The starting design is a nanobody that lies against a strand-rich face of its target, a dinitrogenase iron-molybdenum cofactor biosynthesis domain-containing protein from Desulfuromonadales.

Target: MLSAGRRTMEKIRLCIGSDDERTIADSHMGDTQRFHLYDIFADGKYLFVGTRENSVKEMDHAQGDKMQRIIELLKEVDVFVARRKSPNFMKIAEKTRYQPVVVTQEEIGEIVAALGNRFAELDAFVTRRDNGERSSDIPTF

Starting nanobody: EVQLVESGGGLVQTGDSLRLSCAASGSKSSIYLAAWFRQAPGKQRELVARVTDDDDRDYADFAKVRFTISRDTAKQTVYLQMSSLRPEDTAVYYCAVQDRSSTYWGQGTQVTVSS

Predicted complex (target, then binder):
């Protein structure tokens, strides 16, 4: 059978903002201290990829400039995860390839598990964006 | 704790092959997932390939044709066979392994592909 085939990786890279190392930040994306990156897979497995410091958190002169710099810092992310919708989240949904997602869990481990358990559903949103679609619809998981 | 030692990097020319090795030691737990990542200057660390304890193998699009991940469970070693190397493959290559609770990372091995 095709046991050792060279299949294309079904992977989603999550970005989860946090002001500590265990819980998702309740603040909006521009004020978060750190971004934790996780790769989740269709088989329920995951890898912690690393942490990025929010180097733009002291930029208060223009919200638009701050948001663009965060997007540039976190390019190659598929999904931005937050606890709340915000005007900046709506801008991401409308103007970029990145998929914003709202979650109800607080613990990062639970968030990663919950998104992994609904991988196919989340992947459908990501795939639409990879195909160039831009929706203001922000799913909750 | 698990310690990972990568080897096999170096300076090669476009079109060459290299085999990277990642030897894991110190773990008594089964390794559920092993992976190779790479990071070029100014870029994010990107996943190249992964292999599971069930020998399922997945590759990034850029690696699917030219790279092969494999593992030798008896030696607790993970390999990345790279062929038809291009200057764009120049990066530090990192091994990562996942047991039930943690992800462990190697210190990386440099691969440089000259034209």
């Amino acid at each position: 059978m095709l046991s050792a085939g060279r299949r294309t990786m079904e992977k989603i890279r999550l970005c989860i903002g946090s002001d500590d190392e265990r819980t998702i930040a309740d603040s909006h994306m521009g004020d978060t201290q750190r971004f934790h990156l996780y790769d989740i897979f269709a088989d329920g497995k995951y890898l912690f990829v690393g942490t990025r410091e929010n180097s733009v958190k002291e930029m208060d002169h223009a919200q638009g400039d701050k948001m663009q710099r965060i997007i540039e810092l976190l390019k190659e992310v598929d999904v931005f995860v937050a606890r709340r919708k915000s005007p900046n989240f709506m801008k991401i949904a409308e103007k970029t390839r990145y998929q914003p997602v709202v979650v109800t869990q607080e613990e990062i481990g639970e968030i990663v598990a919950a998104l992994g358990n609904r991988f196919a559903e989340l992947d459908a949103f990501v795939t639409r964006r990879d195909n160039g679609e831009r929706s203001s619809d922000i799913p909750t998981f | 704790e698990v310690q990972l030692v990568e080897s096999g990097g170096g300076l090669v020319q476009t079109g060459d092959s290299l085999r990277l090795s990642c030897a894991a030691s110190g773990s008594k737990s089964s390794i559920y997932l092993a992976a190779w990542f790479r990071q070029a200057p100014g870029k994010q660390r990107e996943l190249v390939a992964r292999v599971t304890d069930d020998d399922d193998r997945d590759y990034a699009d850029f690696a699917k044709v030219r790279f092969t991940i494999s593992r030798d469970t008896a030696k607790q070693t993970v390999y990345l066979q790279m062929s038809s190397l291009r200057p764009e493959d120049t990066a530090v290559y990192y091994c990562a392994v996942q047991d039930r609770s943690s992800t462990y990372w190697g210190q990386g091995t440099q691969v440089t592909v000259s034209s």

Residues are numbered sequentially along each chain, not by an antibody scheme. The binder's Leu33, Phe37, Leu47 and Trp105 cover a hydrophobic patch formed by target Met9, Phe41, Leu47 and Val49. In CDR2, Arg50 and Asp58 form salt bridges with target Asp43 and Arg7, respectively. All structures and binding changes come from computational prediction, not from experiment. Each mutant is compared with its parent, the best design so far.

Y32L+D55I+R57Y is predicted to be severely damaging. The original residues only graze the target, Tyr32 at Lys45, Asp55 at Ser3 and Arg57 at Gly5 and Arg7. The mutant has no reliable binding mode, which such light contacts do not explain.

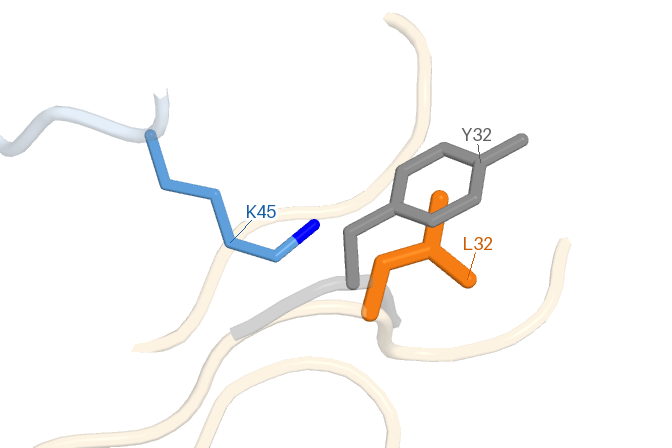
Y32L near target Lys45, overlaid on the parent's pose, with the old side chain gray, the new one orange and target residues blue. Only one of the repeated predictions is pictured each time, with dashes for its possible hydrogen bonds; the text counts only contacts that most of the models share.

Y59S+Q98L is a much poorer predicted binder and cannot be placed with confidence. In the parent, Tyr59 rests against target Arg6 and pairs its backbone with Arg7 and Met9, while Gln98 brushes target Tyr46 and Leu47. Loss of either the aromatic ring or the polar amide could be responsible.

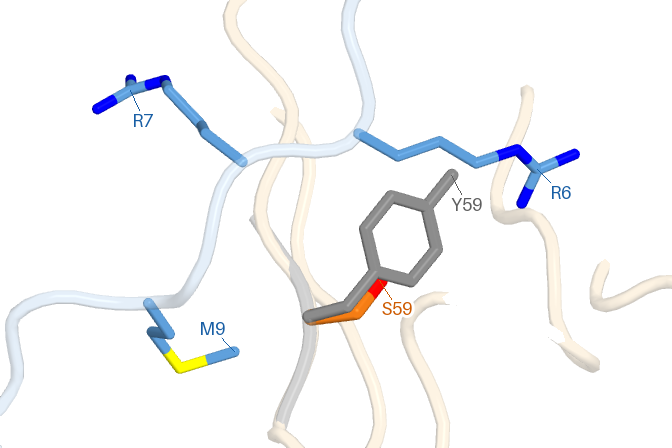
Y59S overlaid on the parent's pose, with target Arg6, Arg7 and Met9.

L33M+D58K is predicted to be very harmful, and no dependable pose emerges. Binder Leu33 had contacted target Leu47, and Asp58 had touched Met9 and paired with Arg7. Lysine would turn that salt bridge into a repulsion, although the more flexible methionine may also contribute.

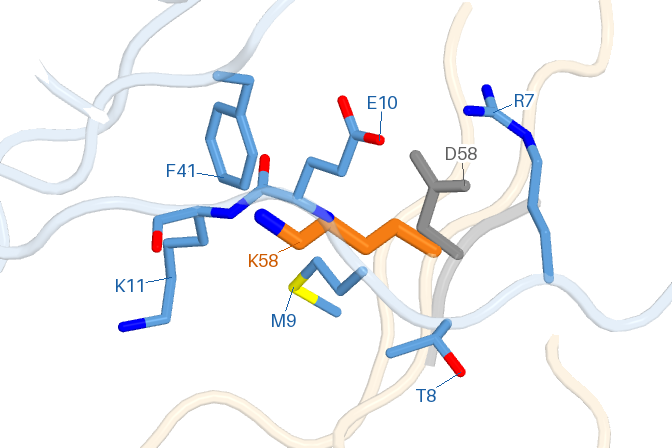
D58K overlaid on the parent's pose, with target Arg7 through Lys11 and Phe41.

Y32D+D56T+T103S is predicted to be advantageous and becomes the parent. Thr103 only skimmed target Leu47 and Phe48, whereas Ser103 in CDR3 lies against Phe48 and hydrogen-bonds to its backbone. Positions 32 and 56 stay in marginal contact with target Lys45 and Arg7, respectively. Aspartate suits a neighboring lysine, but the gain cannot be assigned to one substitution.

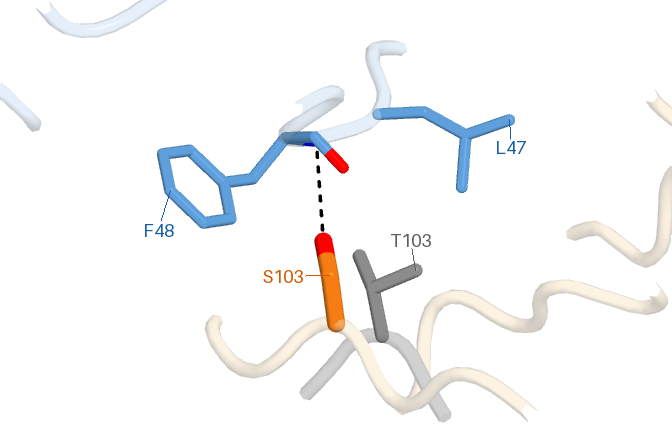
T103S beside target Leu47 and Phe48.

For D32V+D53R+S103A, the predicted effect is highly damaging, leaving no credible complex. Alanine lacks the hydroxyl that Ser103 offers the target's Phe48 backbone. Arginine replaces the salt bridge from Asp53 to target Lys45 with a like charge, and valine removes the other nearby acid. Any of these could account for the loss.

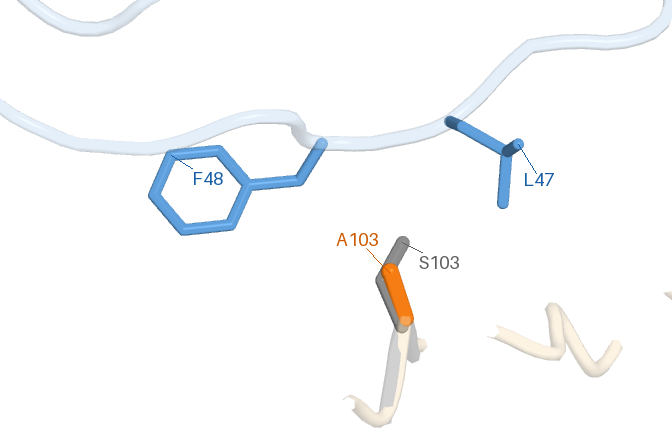
S103A overlaid on the parent's pose, with target Leu47 and Phe48.

L33F+A35K+R57W is also a far poorer predicted binder, with its placement unresolved. Binder Leu33 fits among target Phe41, Lys45 and Leu47, where a phenyl ring may be too large. Lysine in place of Ala35 would bring a long, charged side chain close to target Leu47. Arg57 had only a glancing contact with target Arg7.

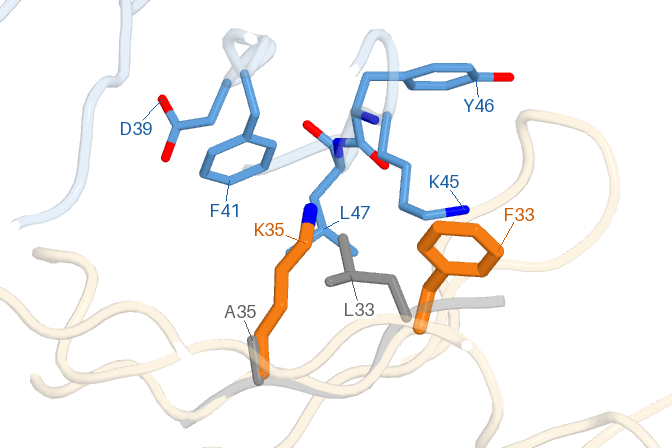
L33F and A35K overlaid on the parent's pose, with target Asp39, Phe41, Lys45, Tyr46 and Leu47.

T52S+R100G is predicted to be helpful, and both substitutions are carried forward. Thr52 leaned on target Lys45, while the smaller Ser52 hydrogen-bonds to target Asp43. Gly100, like the arginine before it, just reaches target Tyr46. Elsewhere, Asp32 closes on target Lys45, and Ala96 and Ser103 on target Leu47, though Gln44 loses its hydrogen bond to the target's Leu73 backbone. The smaller side chains may let the loops sit closer.

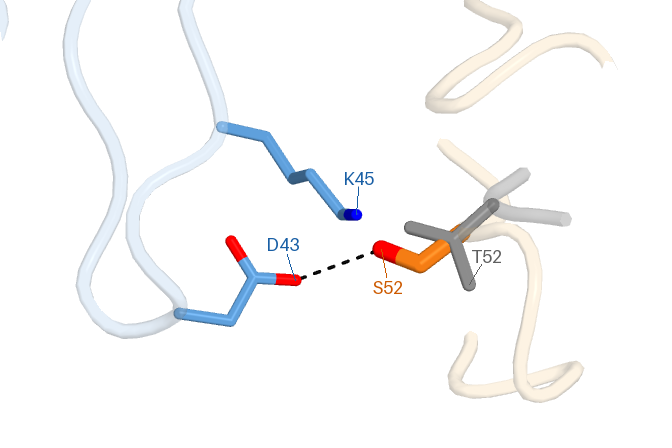
T52S with target Asp43 and Lys45.

D32Q+S52W is predicted to be strongly harmful and yields no trustworthy pose. Glutamine removes the negative charge that Asp32 holds against target Lys45. Tryptophan replaces the hydroxyl bonded to target Asp43 with a large ring system, plausibly too bulky for the site.

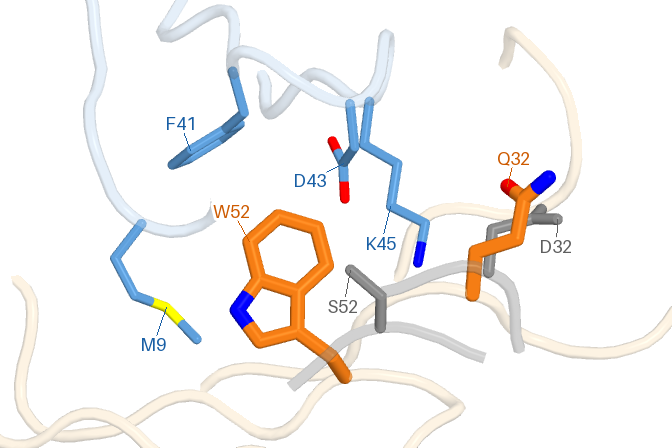
S52W and D32Q with target Met9, Phe41, Asp43 and Lys45.

S30T+S52T+D58N is a poorer predicted binder. Restoring Thr52 exchanges the hydrogen bond to target Asp43 for the earlier contact with Lys45. Position 30 has no persistent contact in either form, and Asn58 touches target Met9 as Asp58 did. Asp32 loses its packing with target Lys45, and Gln98 its hydrogen bond to the target's Tyr46 backbone. The result fits a preference for serine at 52 without isolating it.

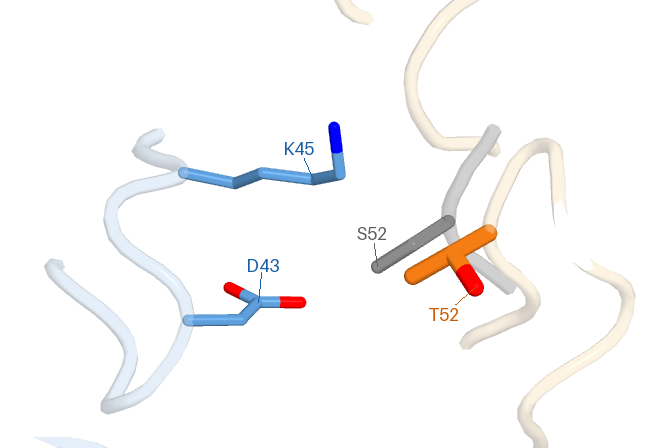
S52T with target Asp43 and Lys45.

V97I+S103T is predicted to be damaging. Thr103 keeps serine's contacts with target Leu47 and Phe48, including the hydrogen bond, while Ile97 loses valine's faint contact with target Leu47. Framework residues Phe37 and Gln44 gain contacts, but Asp32, Ala96 and Gln98 lose theirs with target Lys45, Leu47 and the Tyr46 backbone, respectively. The added bulk may shift the loops away from this strand.

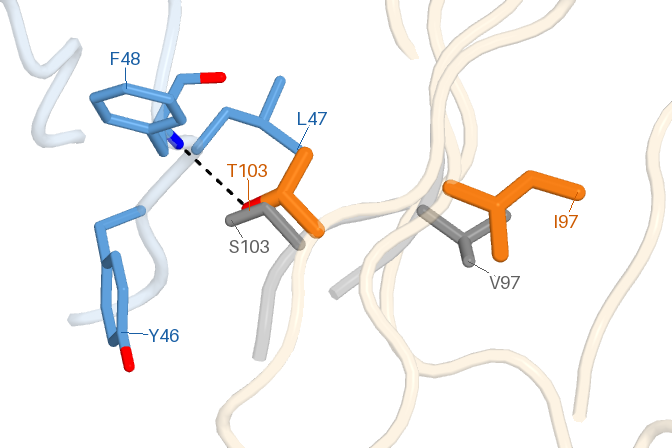
S103T and V97I with target Tyr46, Leu47 and Phe48.

The prediction for T56S+S101V is likewise harmful. The backbone of Ser101 hydrogen-bonds to target Tyr46, whereas Val101 merely grazes that residue, and Ser103 loses contact with target Leu47. Ser56 adds only a light touch on target Asp43. Since the lost bond involves the main chain, valine may act by altering the shape of CDR3.

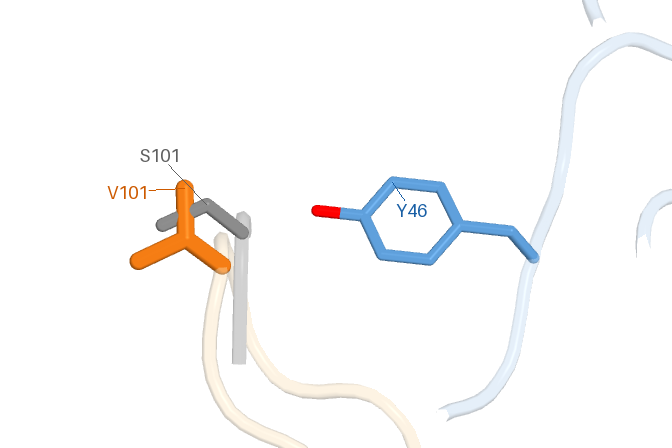
S101V beside target Tyr46.

Q98L+S101F is a much poorer predicted binder, with no settled pose. In the parent, Gln98 lies against target Tyr46 and hydrogen-bonds to its backbone, which a leucine side chain cannot do. Phenylalanine also adds bulk where Ser101 meets the same tyrosine. Both mutants carrying Q98L fare badly, though neither tests it alone.

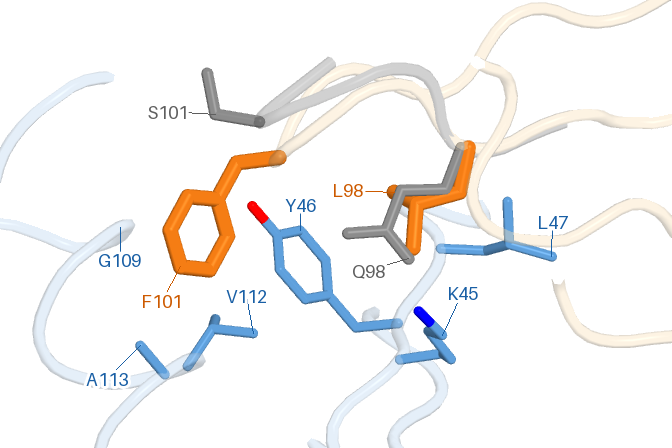
S101F and Q98L overlaid on the parent's pose, with target Lys45, Tyr46, Leu47, Gly109, Val112 and Ala113.

A96F+S101M is predicted to be severely harmful, and its binding mode is uncertain. Ala96 already reaches target Leu47, so there is probably little room for a ring. Methionine, like valine and phenylalanine, puts a larger, nonpolar side chain where Ser101 bonds to target Tyr46.

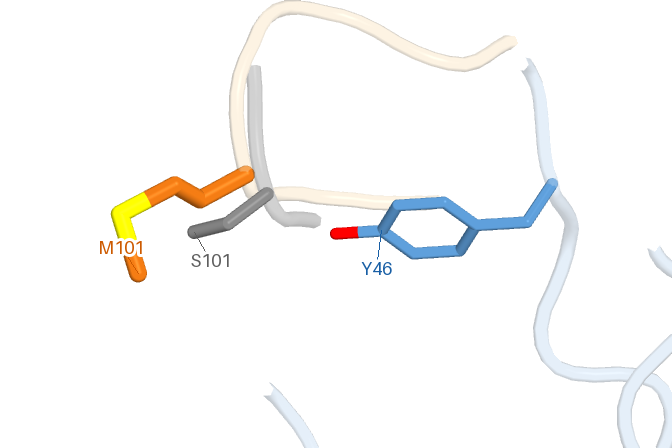
S101M overlaid on the parent's pose, with target Tyr46.

L33S+A96L+Q98E is predicted to be very damaging, again without a convincing complex. Serine would give up much of Leu33's packing with target Phe41, Lys45 and Leu47, while leucine at 96 could crowd target Leu47. Glutamate has the shape of Gln98 but cannot donate a hydrogen bond, which may matter at the target's Tyr46 backbone.

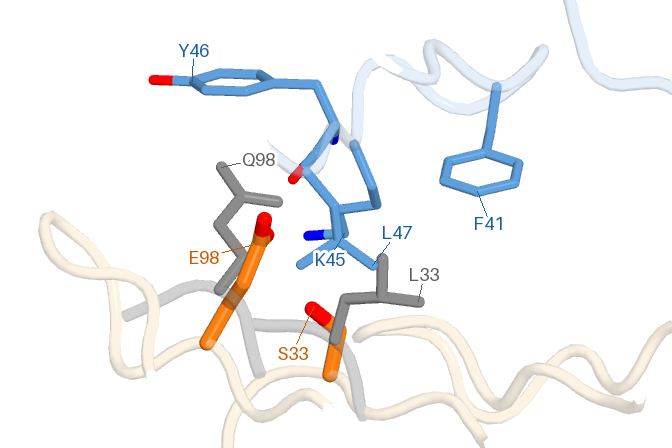
Q98E and L33S overlaid on the parent's pose, with target Phe41, Lys45, Tyr46 and Leu47.

I31L+Y59T is a better predicted binder and is retained. Position 31 has no lasting target contact before or after. In this parent Tyr59 only skims target Thr8 and Met9, and Thr59 does the same, so the ring appears dispensable here. Asp32 gains a salt bridge with target Lys45, Phe37 meets target Val49, and Gln44 regains its bond to the target's Leu73 backbone, while Ser101 loses its bond to target Tyr46. The benefit seems indirect, as the substituted residues' own contacts do not explain it.

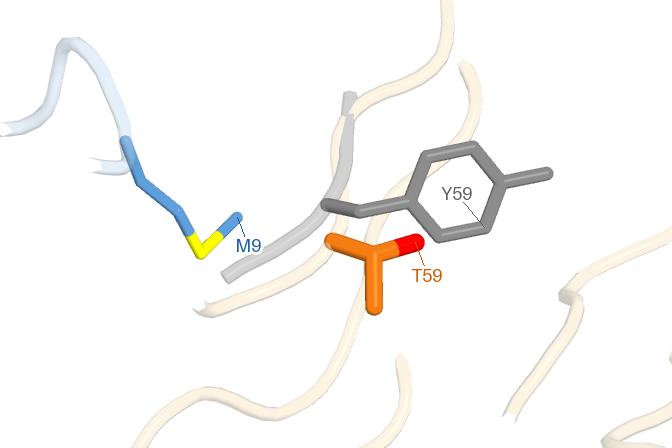
Y59T beside target Met9.

This mutant, I31L+Y32D+T52S+D56T+Y59T+R100G+T103S relative to the start, is the best overall. It has a confidently modelled interface and is a far better predicted binder than the starting design.

Final nanobody: EVQLVESGGGLVQTGDSLRLSCAASGSKSSLDLAAWFRQAPGKQRELVARVSDDDTRDTADFAKVRFTISRDTAKQTVYLQMSSLRPEDTAVYYCAVQDGSSSYWGQGTQVTVSS

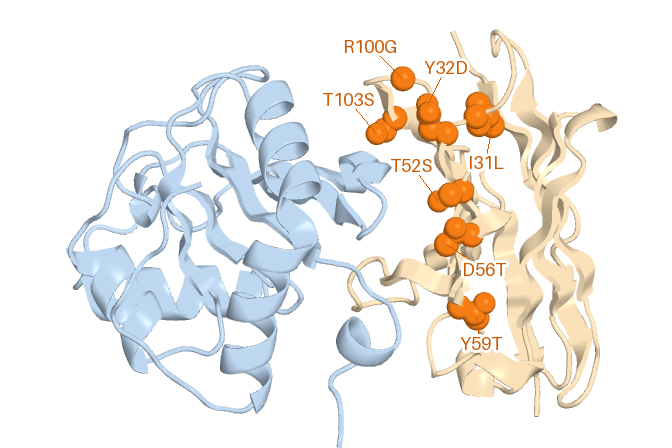
The final complex, with the target pale blue, the binder pale orange and side chains that differ from the start as orange spheres.

The predictions favor a binder that covers target Met9, Phe41, Leu47 and Val49 with closely fitted hydrophobic side chains: Leu33, Phe37, Leu47, Trp105 and the small Ala96. Beside this patch they favor complementary polar groups, with binder Asp32 and Asp53 facing target Lys45, and Arg50 and Ser52 facing target Asp43. In CDR3, Gln98 and Ser103 supply hydrogen bonds to the target backbone at Tyr46 and Phe48, and serine is preferred at 101. Framework Gln44 and Arg45 extend the interface to target Leu73, Glu76 and Arg13.

The changes to avoid are added bulk at binder positions 35, 52, 96 and 101, replacement of Leu33 or Gln98, loss of the acids near target Lys45, and a positive charge at 58. Because every mutant combines substitutions, these single-position preferences remain inferences from the predictions.